Biochemist: The target is the bacterial protein YahA: MDNQVAKIILQQIGGRRFVAMTGSHDFINLGNGLRMSLSRNKTSANRLEIIYDEGADLYDLRFYRQSMNHKTFEVKTKDIKTYEGVYCDMLEDIFTDVTGLYTRF

The starting minibinder is: DEEDDDEDSGGRVLSIPQAAYIYFKRLLRVLRAGGSRDAAARALQSASPEEIRLAFKFLREYLAQ

Predicted complex (target, then binder):
């Protein structure tokens, strides 16, 4: 129903500029957060989840690798880097620090 | 393509059921082309476990018609 949290996160990390600069895609409303797929970057991470912690008014970030067994369709994940208690104005810097992908010229 | 309700946010944000429906359509395309399990897995490579479960639920319902 409500995708306001996910939309706000996407705007805070740079919106259309972020998408164009980084190639991030497949944005999913998690209800309390935003999930995206990552383009090729300096880590093995191919996904990022950003979850709103309403009590703290801060974000938790999870960069991870998702893979699938092609015989069983089982999904496995491996955490690459996680952050807790992130201010919204740090989202772009953390993204670049982890991935090496710039969010602006 | 599809109508975009809000392009100002820098990209389309889908709900989990909406994403699962897209994955279901990809699976159906693979099935109709006589595709392998490997082709189906590639079609679902970005899907979460919940989206995969929903996509197969949609496929099963479709095939039961």
């Amino acid at each position: 129903m409500d995708n306001q949290v996910a939309k706000i996160i996407l705007q805070q990390i740079g919106g259309r500029r972020f998408v164009a600069m980084t190639g991030s895609h497949d944005f999913i409303n998690l209800g309390n957060g935003l999930r995206m797929s990552l383009s090729r970057n300096k880590t093995s991470a191919n996904r990022l989840e950003i979850i709103y912690d309403e009590g703290a008014d801060l974000y938790d970030l999870r960069f991870y690798r998702q893979s699938m067994n092609h015989k069983t369709f089982e999904v496995k994940t491996k955490d690459i880097k996680t952050y807790e208690g992130v201010y919204c104005d740090m989202l772009e810097d953390i993204f670049t620090d982890v991935t090496g992908l710039y969010t602006r010229f | 393509d599809e109508e975009d309700d809000d392009e100002d946010s820098g990209g389309r944000v889908l709900s989990i059921p909406q994403a699962a429906y897209i994955y279901f359509k990809r699976l159906l395309r693979v099935l109709r082309a006589g595709g392998s399990r490997d082709a189906a897995a590639r079609a679902l490579q970005s899907a979460s476990p919940e989206e995969i479960r929903l996509a197969f639920k949609f496929l099963r319902e479709y095939l039961a018609q």

How does it sit?

Structural biologist: A binder loop runs along target residues Phe27 to Asn29, with Val13 packing there and Leu14 pairing backbone to backbone. The binder's second and third helices cover the target's Met68, His70, Phe73 and Val75, and binder Glu51 forms a salt bridge with target Arg35. None of these binders has been made or tested; structures and binding effects alike are predictions.

Biochemist: Is D8S likely to make the binder stickier?

Structural biologist: No, likely about unchanged. Binder loop residue Asp8 only grazes target Arg16, and serine makes no lasting contact, so little seems at stake. The starting design remains the running best.

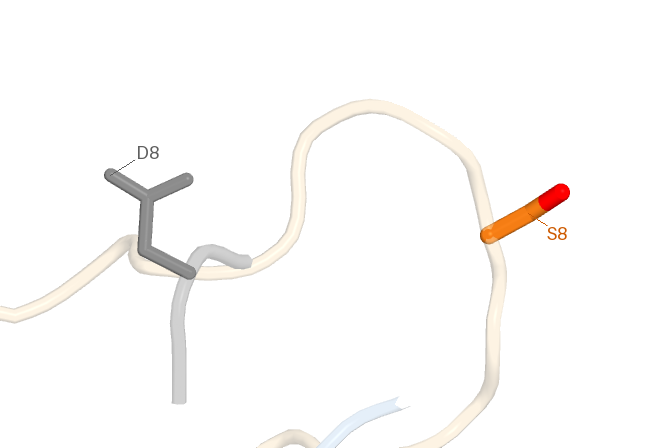
D8S, with the old side chain gray and the new orange; target residues, blue in close-ups, are too distant to appear here. Here and below, any dashes link polar atoms that lie close in one sampled model; a bond that most other predictions lack is treated as absent in the text.

Biochemist: How should V13I rank against the running best?

Structural biologist: Above it in predicted binding, so it is kept. Isoleucine retains valine's contacts with target Phe27, Ile28, Asn29 and Leu34 and also reaches Ala6, Lys7 and Leu10. Its extra carbon probably fills this largely hydrophobic pocket better. Binder Ser9 also gains a backbone hydrogen bond with target Arg16.

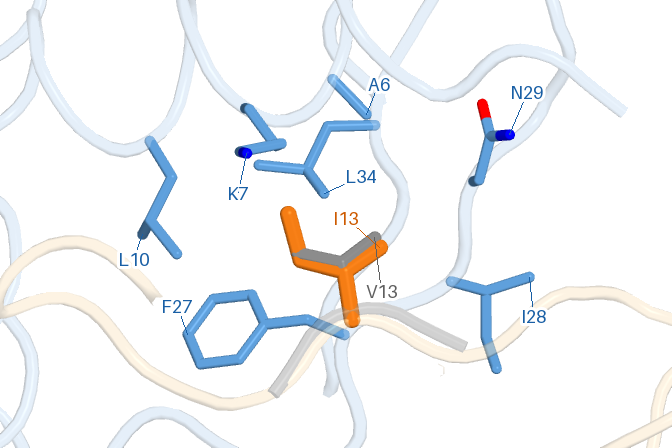
V13I among target Ala6, Lys7, Leu10, Phe27 and Leu34.

Biochemist: Does A19L+A40H tighten or loosen the modelled complex?

Structural biologist: It loosens it greatly, leaving no reliable pose. Binder Ala19, in the first helix, skims target Ile28, while binder Ala40, in the second, rests on target Phe73. Larger side chains may not fit, though either mutation could be responsible.

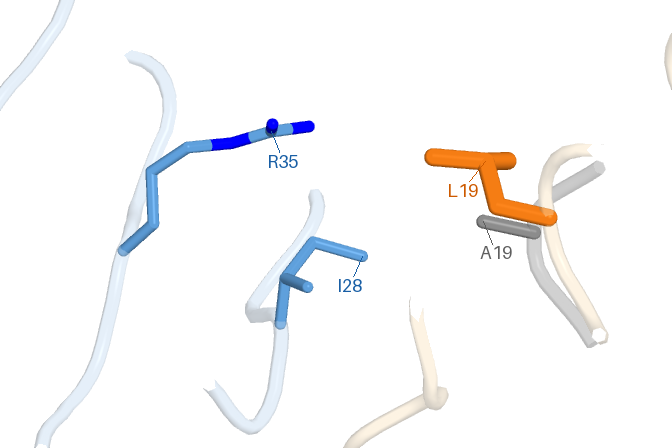
A19L with target Ile28 and Arg35.

Biochemist: Does L14G+A19I+F56H weaken or strengthen the association?

Structural biologist: It is predicted to weaken it severely, and the binder's placement becomes uncertain. Glycine could slacken the loop backbone that pairs with target Phe27 and Asn29, isoleucine could crowd target Ile28, and histidine puts a more polar ring near target Phe73. These effects can't be separated.

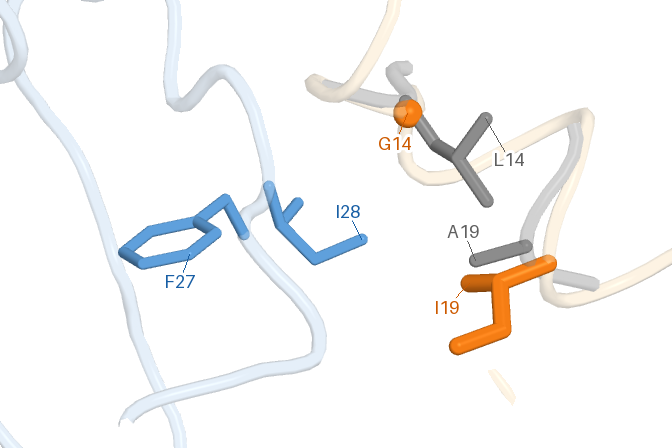
L14G+A19I with target Phe27 and Ile28.

Biochemist: Is I13W+S46Y likely to be stickier?

Structural biologist: No, likely far less sticky, with no dependable structure to inspect. Tryptophan may overfill the pocket that suits binder Ile13, or tyrosine may disturb the loop where binder Ser46 makes a backbone hydrogen bond to target Arg47.

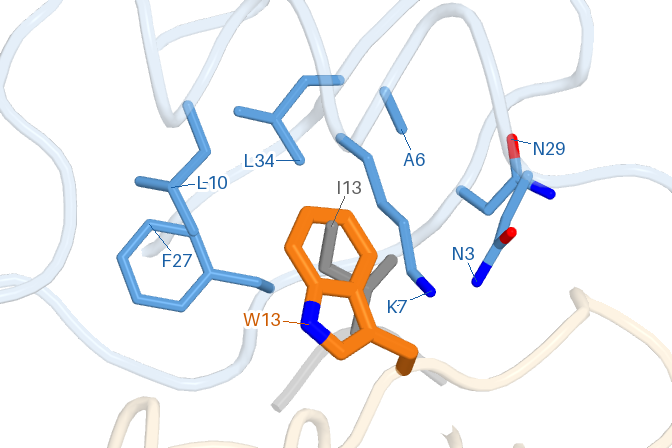
I13W among target Ala6, Lys7, Leu10, Phe27 and Leu34.

Biochemist: Where does G10P+G11M+P17E rank?

Structural biologist: Above the running best in the predictions, and all three carry forward. Binder Gly11 hardly meets the target, whereas Met11 lies against its Leu10, Gly15, Arg16 and Val19. That added packing plausibly helps, though no design isolates it. Binder Pro10 touches only lightly, and position 17 has no stable contact either way. Binder Ser48 gains a hydrogen bond to target Arg35, while binder Ser9 loses its backbone bond.

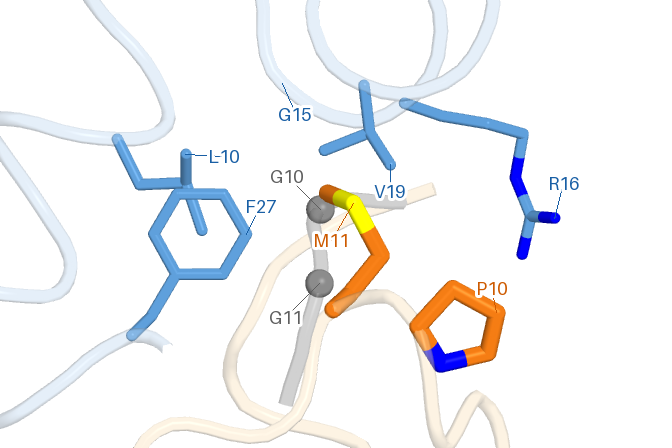
G10P+G11M with target Leu10, Gly15, Arg16, Val19 and Phe27.

Biochemist: Does E2K+D4E+L44M tighten or loosen the complex?

Structural biologist: Neither; modelled binding is about the same, so the running best stands. In the binder's tail, Lys2 stays free and Glu4 just brushes target Lys7. Binder Leu44 sits against target Met68 and Phe73, but methionine merely skims Met68, and the binder's Ser48 bond disappears. The contacts don't explain why this costs so little.

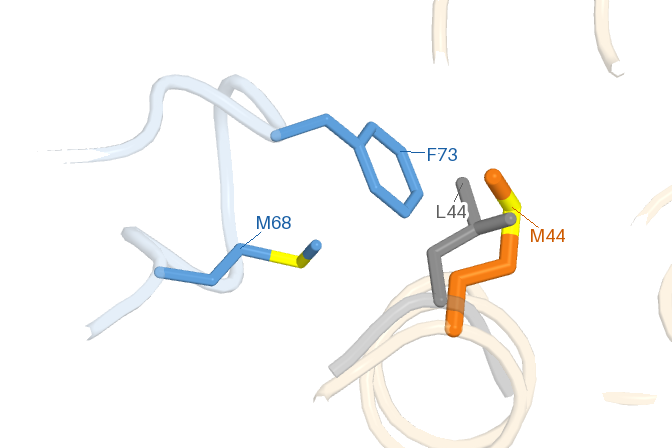
L44M with target Met68 and Phe73.

Biochemist: Does R37V+Q45R weaken or strengthen the association?

Structural biologist: It is predicted to do neither, and isn't kept. Valine gives up binder Arg37's hydrogen bond to the target's Lys71 backbone and most of its packing, while binder position 45 stays peripheral. The binder's Ser48 bond goes too, but its Phe56 settles onto target Phe73, perhaps compensating.

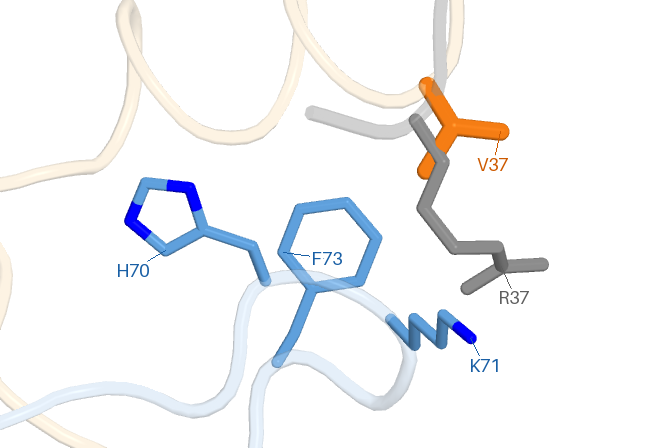
R37V with target His70, Lys71 and Phe73.

Biochemist: Is E3I+A41M+I52P likely to make it stickier?

Structural biologist: No, likely much less sticky. Binder Ile3 gains contacts with target Lys7, Leu10 and Gln11, and binder Met41 adds target Met68 to His70 and Phe73. However, Pro52 falls within the binder's third helix, where proline's missing backbone hydrogen could distort the fold and outweigh that packing.

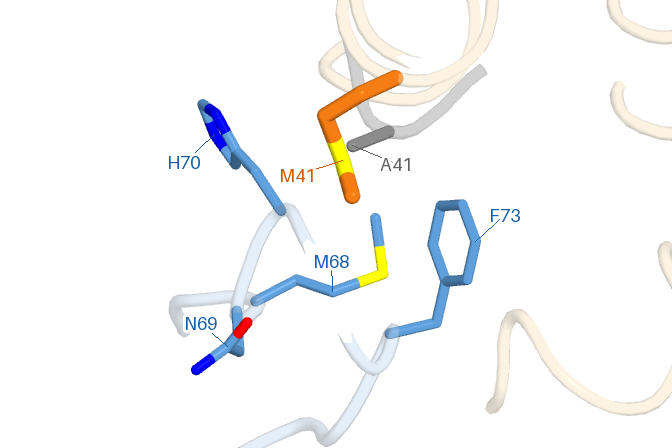
A41M with target Met68, Asn69, His70 and Phe73.

Biochemist: How should R37S+P49A rank?

Structural biologist: Above the running best in computed binding, so it takes over. Binder Ser37 hydrogen-bonds to the backbone of target His70 instead of Lys71, and binder Ala49 keeps proline's contact with target Val75. Binder Ser46 now bonds to and rests against target Asp26, while binder Gln45 inherits the bond to target Arg47. Either mutation might allow this apparently better seating.

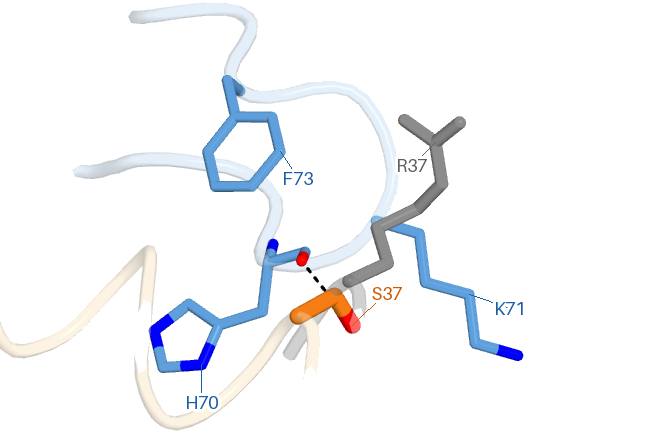
R37S with target His70, Lys71 and Phe73.

Biochemist: In the model, does D5W+S37H+L44W tighten or loosen the complex?

Structural biologist: It loosens it. Binder Trp5 reaches target Lys7 and Leu10, and binder Trp44 keeps leucine's partners. But the hydrogen bonds from binder positions 37 and 38 to target His70 vanish, as does binder Ser46's hold on target Asp26. The added bulk may displace these polar contacts.

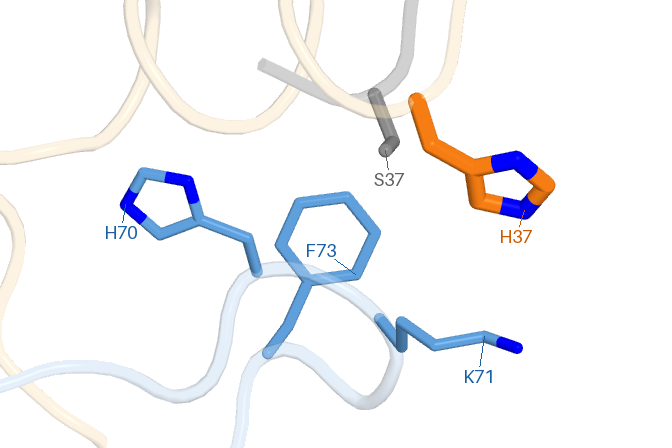
S37H with target His70, Lys71 and Phe73.

Biochemist: Does R12E+E51R weaken or strengthen the association?

Structural biologist: It weakens it sharply in the prediction, with no trustworthy pose. Binder Arg12 only grazes target Phe27, so the likelier cause is E51R, which replaces the salt bridge to target Arg35 with a pair of like charges.

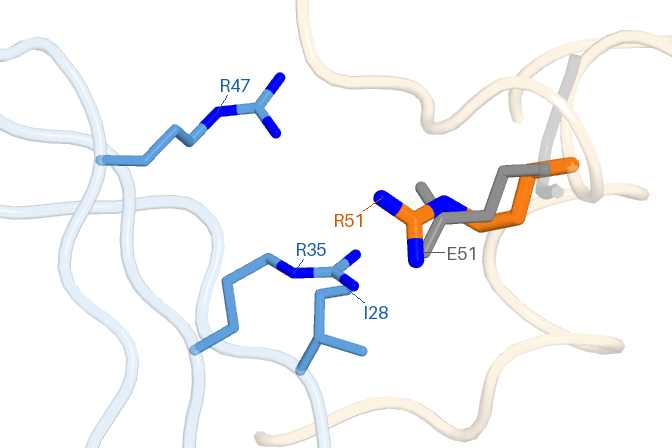
E51R with target Ile28, Arg35 and Arg47.

Biochemist: Is A41E+S46Y likely to be stickier?

Structural biologist: No, likely far less sticky. Binder Glu41 hydrogen-bonds to target His70, but alanine's contact with target Phe73 and binder Asp38's bond to His70 are lost. Binder Tyr46 abandons target Asp26 for a backbone bond to Arg47. Both sites may prefer small residues.

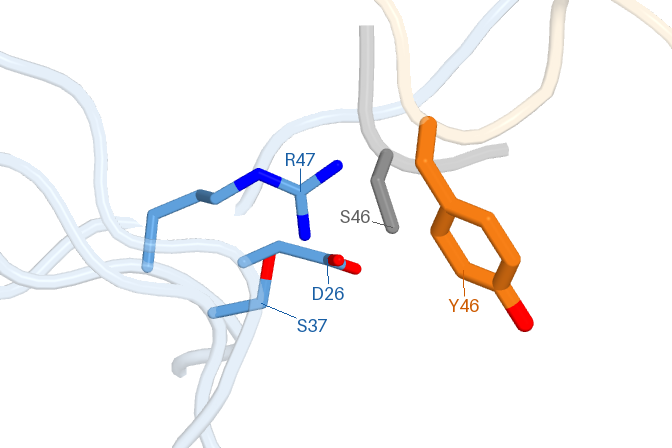
S46Y with target Asp26, Ser37 and Arg47.

Biochemist: Where does I16P+A39D rank?

Structural biologist: Above the running best in predicted binding, and both are kept. Binder Ile16 only brushes target Ile28 and Asn29, whereas proline nestles against Ile28. Near the start of a helix, proline may also steady the backbone. Binder position 39 makes no lasting contact before or after, though it could contribute indirectly.

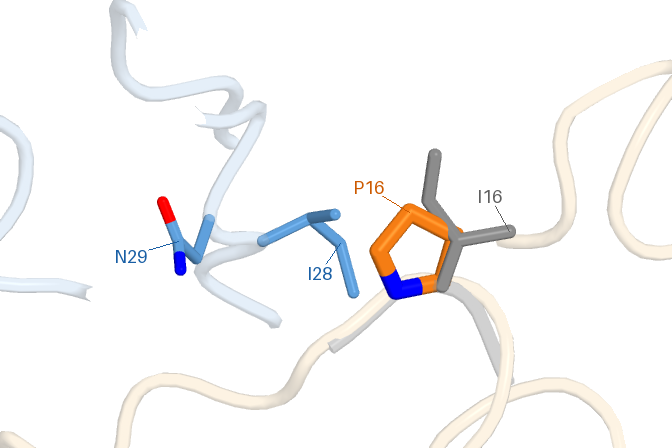
I16P with target Ile28 and Asn29.

Biochemist: Does E2K+I13L+I52L tighten or loosen the modelled complex?

Structural biologist: It loosens it. Binder Leu13 keeps target Ala6, Lys7 and Phe27 but loses Leu10, Ile28, Asn29 and Leu34, suggesting that isoleucine's branching matters. In the binder, Lys2 remains free and Leu52 still meets target Met68, while Ser46 loses its packing against target Asp26.

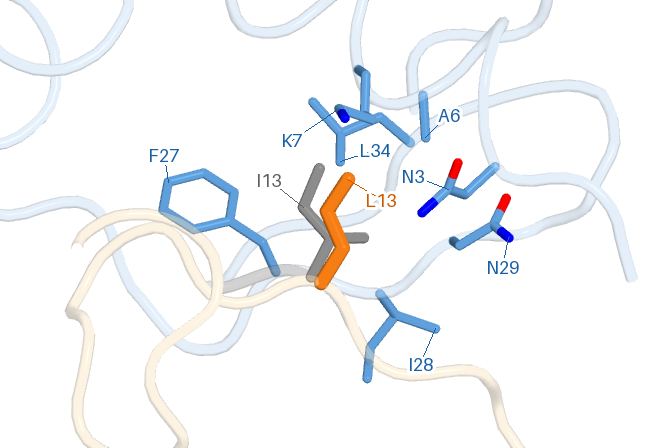
I13L among target Ala6, Lys7, Phe27, Ile28 and Leu34.

Biochemist: Does E2K+A19F weaken or strengthen the association?

Structural biologist: It is expected to weaken it greatly. E2K makes no stable contact and also appears in a neutral design, which points to binder Phe19. Its ring presses on target Asp26 and Ile28, where alanine scarcely reaches Ile28, and may wedge the surfaces apart.

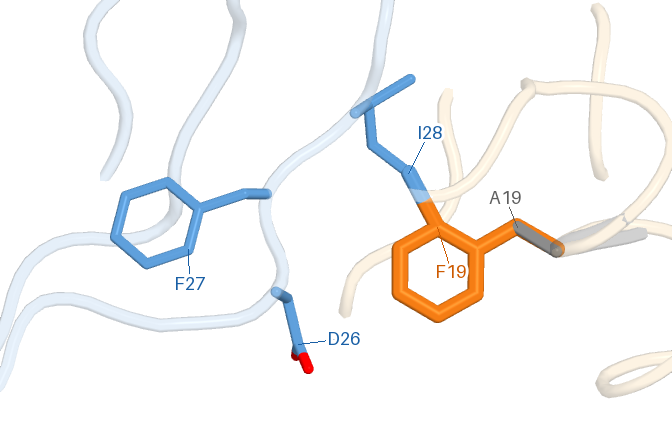
A19F with target Asp26, Phe27 and Ile28.

Biochemist: Which design is best overall?

Structural biologist: The one carrying G10P+G11M+V13I+I16P+P17E+R37S+A39D+P49A, predicted to bind far better than the start: DEEDDDEDSPMRILSPEQAAYIYFKRLLRVLRAGGSSDDAARALQSASAEEIRLAFKFLREYLAQ

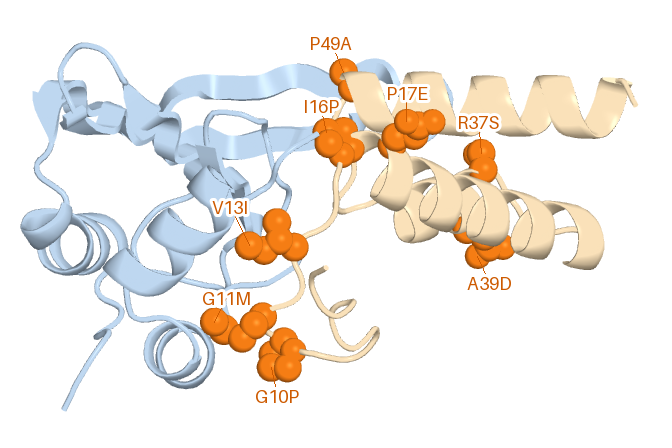
The final complex, with the target pale blue, the binder pale orange and side chains that differ from the start as orange spheres.

Biochemist: So what does this target want from a binder?

Structural biologist: The predictions favor a hydrophobic binder loop: Ile13 in the pocket by target Leu10 and Phe27, Met11 against the target's Leu10, Gly15 and Arg16, and Leu14 pairing its backbone with target Phe27 and Asn29. Binder Pro16 follows, on target Ile28. Only Ile13's benefit is isolated by a single mutation.

They also favor nonpolar binder residues at 40, 41, 44, 49, 52 and 56 over the target's Met68, His70, Phe73 and Val75. Around that patch, the binder's Ser37 and Asp38 bond to target His70, its Ser46 to target Asp26, and its acidic Glu51 to target Arg35.

On the evidence of combined mutations, they disfavor enlarging binder Ala19, Ala40, Ala41 or Ser46, placing leucine or tryptophan at 13, glycine at 14 or proline at 52, and reversing the charge at 51. Fit appears to matter more than extra contact.